The starting design is an antibody Fv modelled against L-dopachrome isomerase from Desulfovibrionaceae.

Target: MPCIKIETNVSLDPAKAKALALKLAQDLAAPIGKPVDRILAVIEPGMALSYRGTSDPAAFVELKSIGLTADDCPALAVFIGEFLERELGVPASMGLIEFKPLDPGFTGVNKGTVAKPAN

Starting design: VH: QVQLVQSGAEVKKPGASVKVSCKASGYTSNLGVTSWVRQAPGQGIEWMGWIDISDGYTNYAQKVQGRVTMTTDRSTSTAYMDLRSLRSDDTAVYYCARNQPAVDPKSTDAGPMNVWGQGTTVTVSS VL: DVVMTQSPLSLPVTLGQPASISCRSSQSLLYVSGYSALNWFQQRPGQSPRRLIYKASNRSSGVPDRFSGSGSGTDFTLKISRVEAEDVGFYYCMQSFPYPYTFGGGTKVEIK

Computed backbone of the complex, before any changes:
Amino acid sequence: MPCIKIETNVSLDPAKAKALALKLAQDLAAPIGKPVDRILAVIEPGMALSYRGTSDPAAFVELKSIGLTADDCPALAVFIGEFLERELGVPASMGLIEFKPLDPGFTGVNKGTVAKPAN
Amino acid sequence: QVQLVQSGAEVKKPGASVKVSCKASGYTSNLGVTSWVRQAPGQGIEWMGWIDISDGYTNYAQKVQGRVTMTTDRSTSTAYMDLRSLRSDDTAVYYCARNQPAVDPKSTDAGPMNVWGQGTTVTVSS
Amino acid sequence: DVVMTQSPLSLPVTLGQPASISCRSSQSLLYVSGYSALNWFQQRPGQSPRRLIYKASNRSSGVPDRFSGSGSGTDFTLKISRVEAEDVGFYYCMQSFPYPYTFGGGTKVEIK
């Protein structure tokens, strides 16, 4: 169950942010090896954010998934960097990424956890 | 490179069950999904469903819903497809195929069903 | 379910000549990003399918550049610029947007 969230100081109107969240999920599917149906994507534009001592365009990205390992992360980091540059005008060097494996017992969906699904 | 090796051919009678295995080798990533398809003699390809190997989540085609169970064993990197209440029209070659994450970020080889098993012939006859 | 319609069903070709296979979906496969969730597979005689094309036009690794995919939304084409003897077999399109994934009926390519 991949979940990706981009927090950025770049401003987007709500319609563009909504379209970009769907675009992020669709574009992430191939790099992460999962169908779009499995992906949650969140875009938070216009954040009060500074990085490297400036308020220049920047982003904080979280990518969380069950089964994620450190070996998966370099390819995903390239994808995220390219997405930030192409879609937001954020240089890859101005995007900080946190990758996090999710535990099935601490991941909730459909009134259950992945480890203990609801009937 | 990832390889998918399937269990051997099966001959079954109507009403029996079959369980086909699909063992992955060459990678240790748990991010992929395994799809199952079948191909009846002289026919096209029919998608049966998929299983997310990371958490065991499944999605089945409606045509086989209620008769199929897909499982995974992460310790052996093996996916299974169990088809119950077999009928003569279940006679087919059964394939597993896997979506893999990108290994090289400049590669375009990730995505739907880019690695395939060799196939398992299941014959259902009385 | 999305219906995938291939044409022709049988395609006899002369070695070294072009071949073209059409695939049409009953609904749009277009992503917001402008990519279409359309894949092409080749199945040589006696072998498993292999993926040739994904996202309508992206060649998979190791696929010769004589294979190309085009189209968007509902209408797609696989082209072989110069058919070689090893290209004999069946070709299938598949949509990977809404579940269930669905395949076209296949096109048999053979040397005449």

Numbering runs sequentially along each chain. Heavy CDR-H1 and CDR-H2 surround target Lys34, Pro35 and Arg38, CDR-H3 lies along target Pro31 to Gly33, and light CDR-L1 meets the helix carrying target Gln26. Structures and outcomes alike come from computer prediction, not from an assay. Each candidate is built on, and compared with, the best design so far, the incumbent.

## Candidate 1

Problem: Heavy Asp52 forms salt bridges with target Lys34 and Arg38, and heavy Pro101 rests on target Ile32 and Gly33. What follows from glycine in place of Asp52 and valine in place of Pro101?

Solution: Predicted binding is weaker. Glycine makes no lasting contact and valine only grazes the target. Either loss could be responsible.

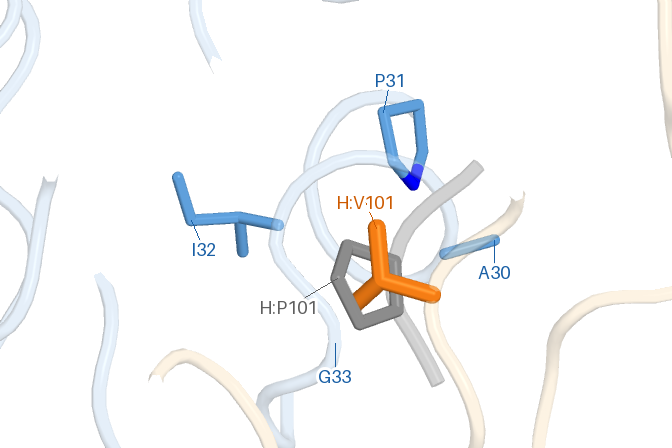
Valine in place of heavy Pro101 near target Pro31 to Gly33, with the old side chain gray, the new orange and the target blue. The close-ups each come from a single predicted structure, whose polar contacts are dashed; the text counts only contacts that most of the models share.

## Candidate 2

Problem: Heavy Ser29 hydrogen-bonds to target Asp72, while heavy Leu31 touches target Lys34, Leu68 and Asp72. How do histidine in place of Ser29 and phenylalanine in place of Leu31 fare?

Solution: They come out behind in the prediction. Histidine keeps the bond and phenylalanine packs broadly, but the backbone bond from heavy position 31 to target Lys34 disappears. The added bulk may displace the loop.

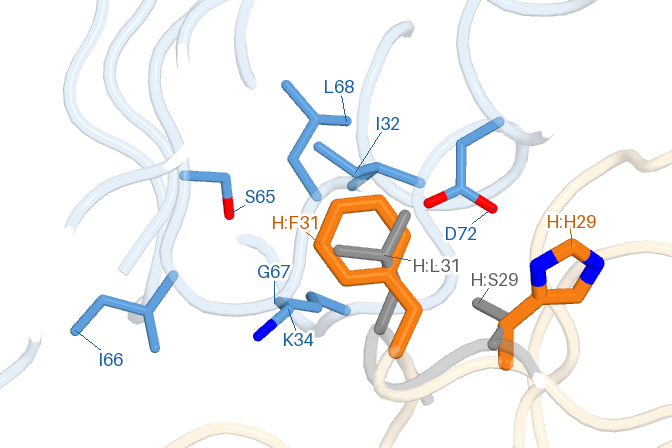
Heavy His29 and Phe31 with target Lys34, Leu68 and Asp72.

## Candidate 3

Problem: Heavy Ala110, in CDR-H3, hardly reaches target Ala30 and Pro31. What does leucine in its place do?

Solution: Predicted binding is stronger, making this the incumbent. Leucine packs against target Ala30, and heavy Ala102 settles onto target Pro31. The longer nonpolar side chain probably fills a gap.

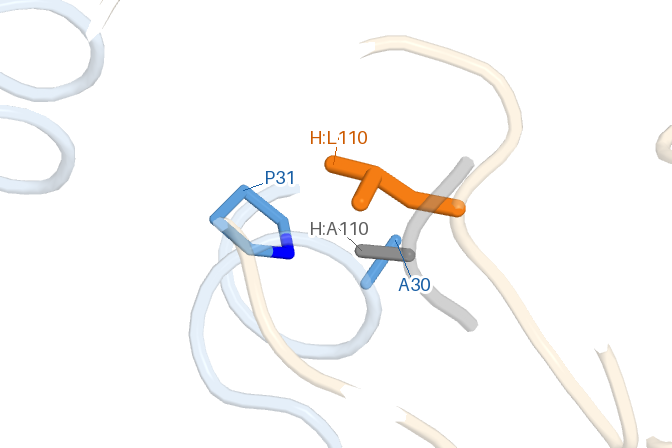
Leucine in place of heavy Ala110, beside target Ala30 and Pro31.

## Candidate 4

Problem: Heavy Val33 lies against target Gly33 to Pro35; light Ser33 touches target Lys23 and hydrogen-bonds to target Asp27. What about tryptophan in place of Val33 and leucine in place of Ser33?

Solution: This candidate is far less likely to bind, by the model, and has no reliable placement. Crowding by tryptophan or loss of the serine hydroxyl could contribute.

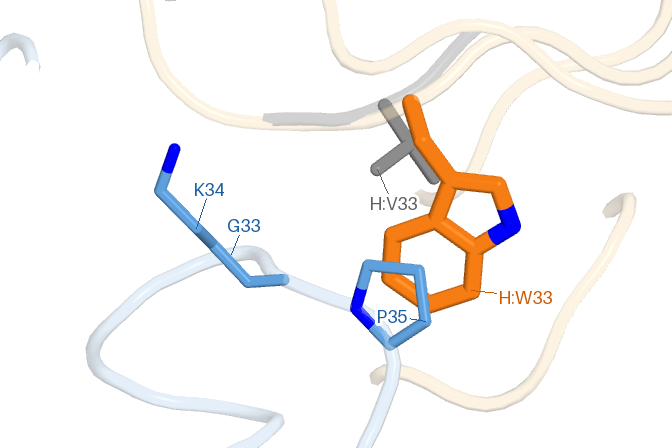
Tryptophan in place of heavy Val33, with target Gly33 to Pro35.

## Candidate 5

Problem: Neither heavy Asp109 nor heavy Pro112 holds a contact with the target. What comes of serine in place of Asp109 and isoleucine in place of Pro112?

Solution: The predicted effect is positive, and both changes join the incumbent. Neither new residue engages the target, but light Tyr99 gains a hydrogen bond to target Asp37, and light Ser33 trades its bond to target Asp27 for one to Gln26. An indirect effect through CDR-H3 shape is plausible.

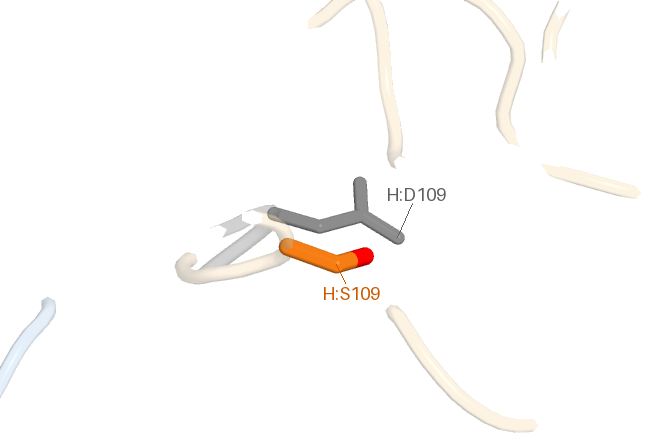
Serine in place of heavy Asp109, with no target residue near enough to draw.

## Candidate 6

Problem: Heavy Ala102 packs against target Pro31 and bonds to its backbone; heavy Thr108 has no stable contact. How do arginine in place of Ala102 and glycine in place of Thr108 compare?

Solution: The candidate is expected to be a weaker binder. Arginine leaves target Pro31 and merely brushes target Ala75. It may be too large here, though glycine could also loosen the loop.

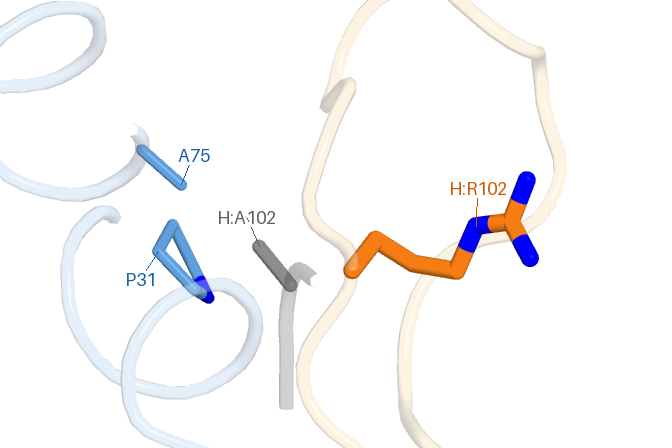
Arginine in place of heavy Ala102, with target Pro31 and Ala75.

## Candidate 7

Problem: Heavy Asn99 sits against target Gly33. What happens with isoleucine in its place?

Solution: Predicted binding is much weaker. Isoleucine touches target Gly33 and Pro35, but two backbone hydrogen bonds vanish: heavy Val33 to target Gly33, and heavy Ala102 to target Pro31. The branched, nonpolar side chain probably disturbs this close fit.

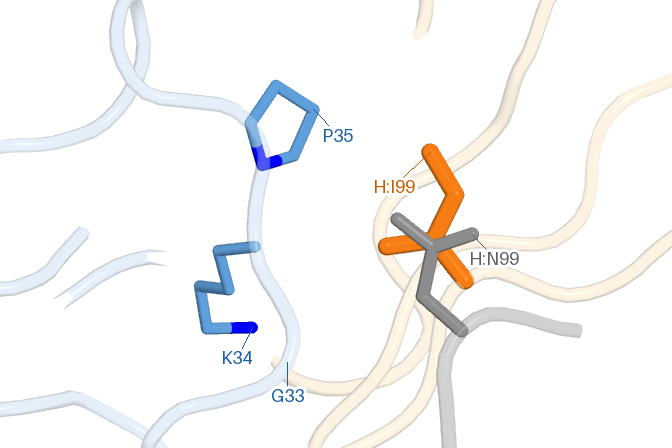
Isoleucine in place of heavy Asn99, beside target Gly33 to Pro35.

## Candidate 8

Problem: Heavy Pro101 rests on target Ile32, and heavy Lys106 has no lasting contact. What results from phenylalanine in place of Pro101 and glutamate in place of Lys106?

Solution: The pair comes out far behind in the prediction. Phenylalanine moves onto target Pro31, which heavy Ala102 releases, suggesting a distorted loop. Glutamate stays unengaged, and its share is unknown.

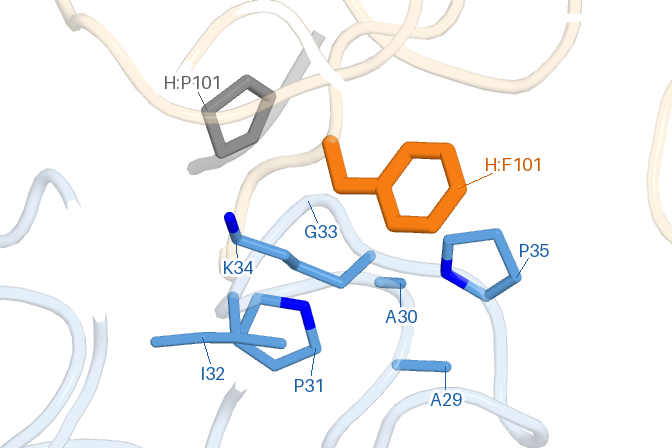
Phenylalanine in place of heavy Pro101, along target Ala29 to Pro35.

## Candidate 9

Problem: Light Val32 packs against target Leu22. How does threonine in its place fare alongside phenylalanine in place of heavy Pro101, the contact to target Ile32?

Solution: The predicted effect is strongly negative. Threonine hydrogen-bonds to target Gln26, and phenylalanine reaches target Asp72, Ala75 and Leu76. Yet heavy Ala102 again loses target Pro31, which casts suspicion on phenylalanine.

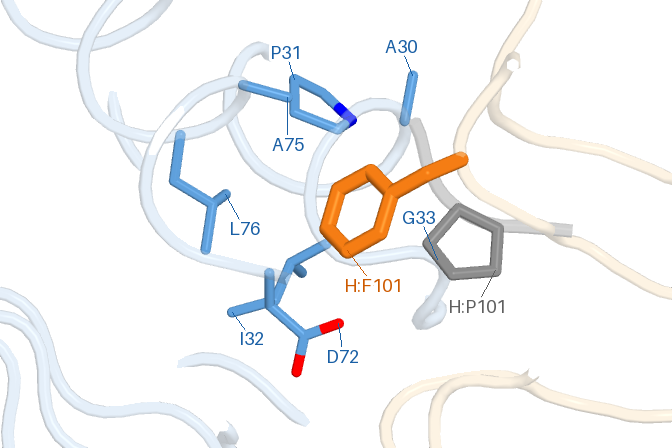
Phenylalanine in place of heavy Pro101, with target Pro31, Ile32, Ala75 and Leu76.

## Candidate 10

Problem: Heavy Ser29 hydrogen-bonds to target Asp72; light Ser33 bonds to target Gln26 and touches target Lys23. What do glycine in place of Ser29 and threonine in place of Ser33 bring?

Solution: This candidate is more likely to bind, by the model, and becomes the incumbent. Glycine gives up its contact, while threonine keeps a bond to target Gln26 and packs against it and target Leu22. Light Tyr31 shifts to target Val36. Threonine's extra methyl may help, though neither change is tested alone.

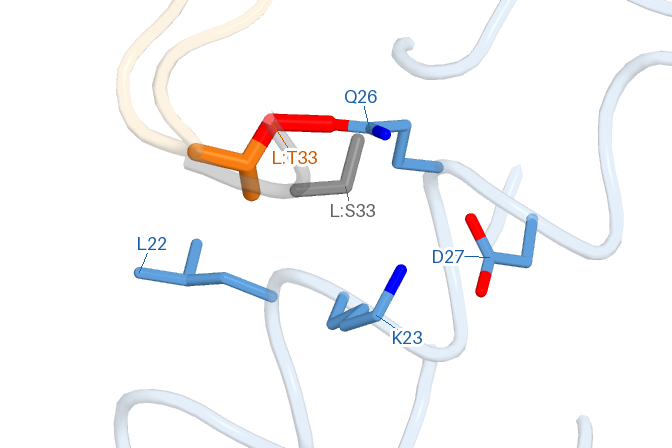
Threonine in place of light Ser33, beside target Leu22, Lys23 and Gln26.

## Candidate 11

Problem: Heavy Asp52 pairs with target Lys34 and Arg38. What is the effect of asparagine in its place?

Solution: Predicted binding is far weaker, with no dependable pose. Asparagine is similar in size but neutral, so the charge probably matters between these two basic residues.

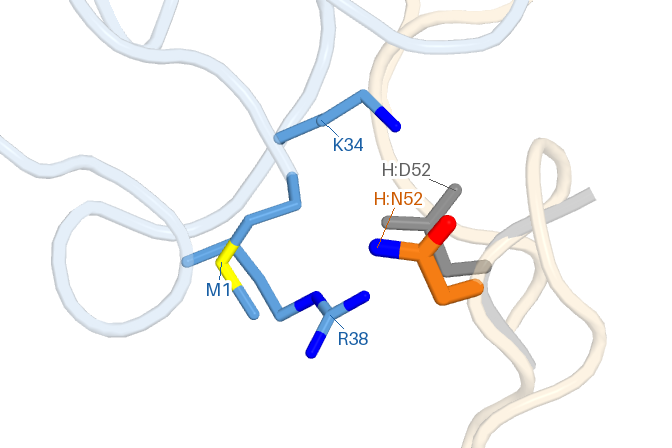
Asparagine in place of heavy Asp52, laid onto the earlier design's pose near target Lys34 and Arg38.

## Candidate 12

Problem: Heavy Pro101 touches target Ile32 and Gly33. What does valine in its place do alone?

Solution: It is expected to be a much weaker binder. Valine keeps target Ile32 but loses Gly33. Since phenylalanine variants also trail, proline's rigid ring likely sets the loop's shape.

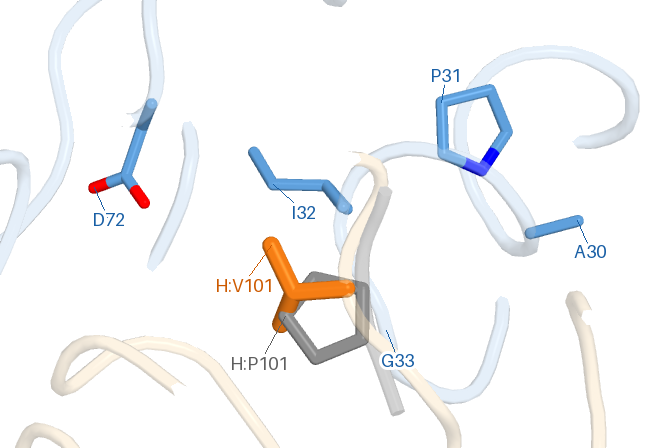
Valine in place of heavy Pro101, beside target Pro31 to Gly33.

## Candidate 13

Problem: Heavy Asp52 bridges target Lys34 and Arg38, and light Tyr99 packs against and hydrogen-bonds to target Asp37. What about glutamate in place of Asp52 and threonine in place of Tyr99?

Solution: They fall far behind in the prediction. Glutamate retains both salt bridges, while the shorter threonine loses target Asp37. That loss, glutamate's extra length, or both may be the cause.

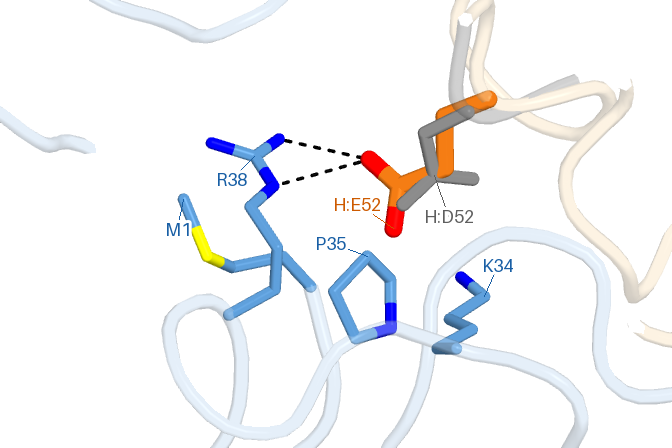
Glutamate in place of heavy Asp52, with target Lys34 and Arg38.

## Candidate 14

Problem: Heavy Gly111 skims target Ala30, and light Tyr31 rests on target Val36. How do asparagine in place of Gly111 and serine in place of Tyr31 fare?

Solution: The predicted effect is sharply negative. No trustworthy pose emerges, so contacts cannot say which change matters.

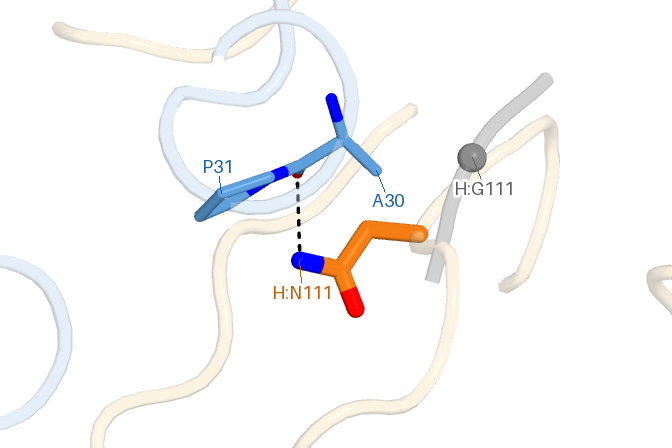
Asparagine in place of heavy Gly111, near target Ala30 and Pro31.

## What the predictions favor

The best design is candidate 10, with far stronger predicted binding than the start. It carries heavy Gly29, Ser109, Leu110 and Ile112, and light Thr33.

Final design: VH: QVQLVQSGAEVKKPGASVKVSCKASGYTGNLGVTSWVRQAPGQGIEWMGWIDISDGYTNYAQKVQGRVTMTTDRSTSTAYMDLRSLRSDDTAVYYCARNQPAVDPKSTSLGIMNVWGQGTTVTVSS VL: DVVMTQSPLSLPVTLGQPASISCRSSQSLLYVTGYSALNWFQQRPGQSPRRLIYKASNRSSGVPDRFSGSGSGTDFTLKISRVEAEDVGFYYCMQSFPYPYTFGGGTKVEIK

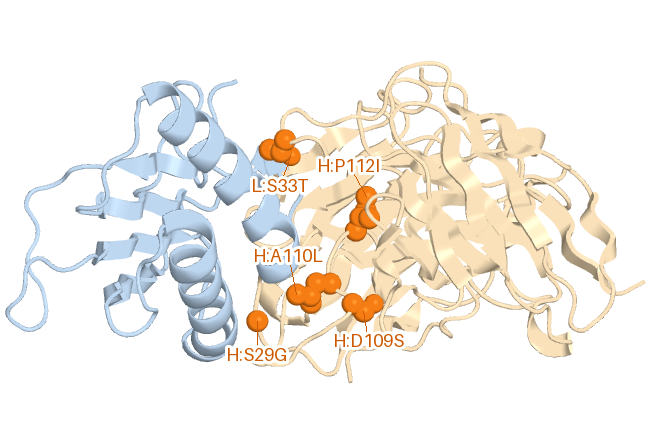
The final complex, target pale blue and binder pale orange, with side chains that differ from the start as orange spheres.

The predictions favor an acidic residue facing target Lys34 and Arg38, with aspartate at heavy 52 the best tried. Along target Ala30 to Pro35, they favor keeping heavy Asn99 and Pro101, retaining compact heavy Val33 and Ala102 with their backbone bonds, and placing nonpolar leucine at heavy 110. On the light chain, the best design offers a small hydroxyl side chain at 33 to target Gln26, and tyrosines at 31 and 99 to target Val36 and Asp37, though these are only tested in paired changes.

They disfavor neutralizing heavy Asp52, replacing heavy Pro101, and crowding target Pro31 to Pro35 with bulky side chains, even when these add contacts.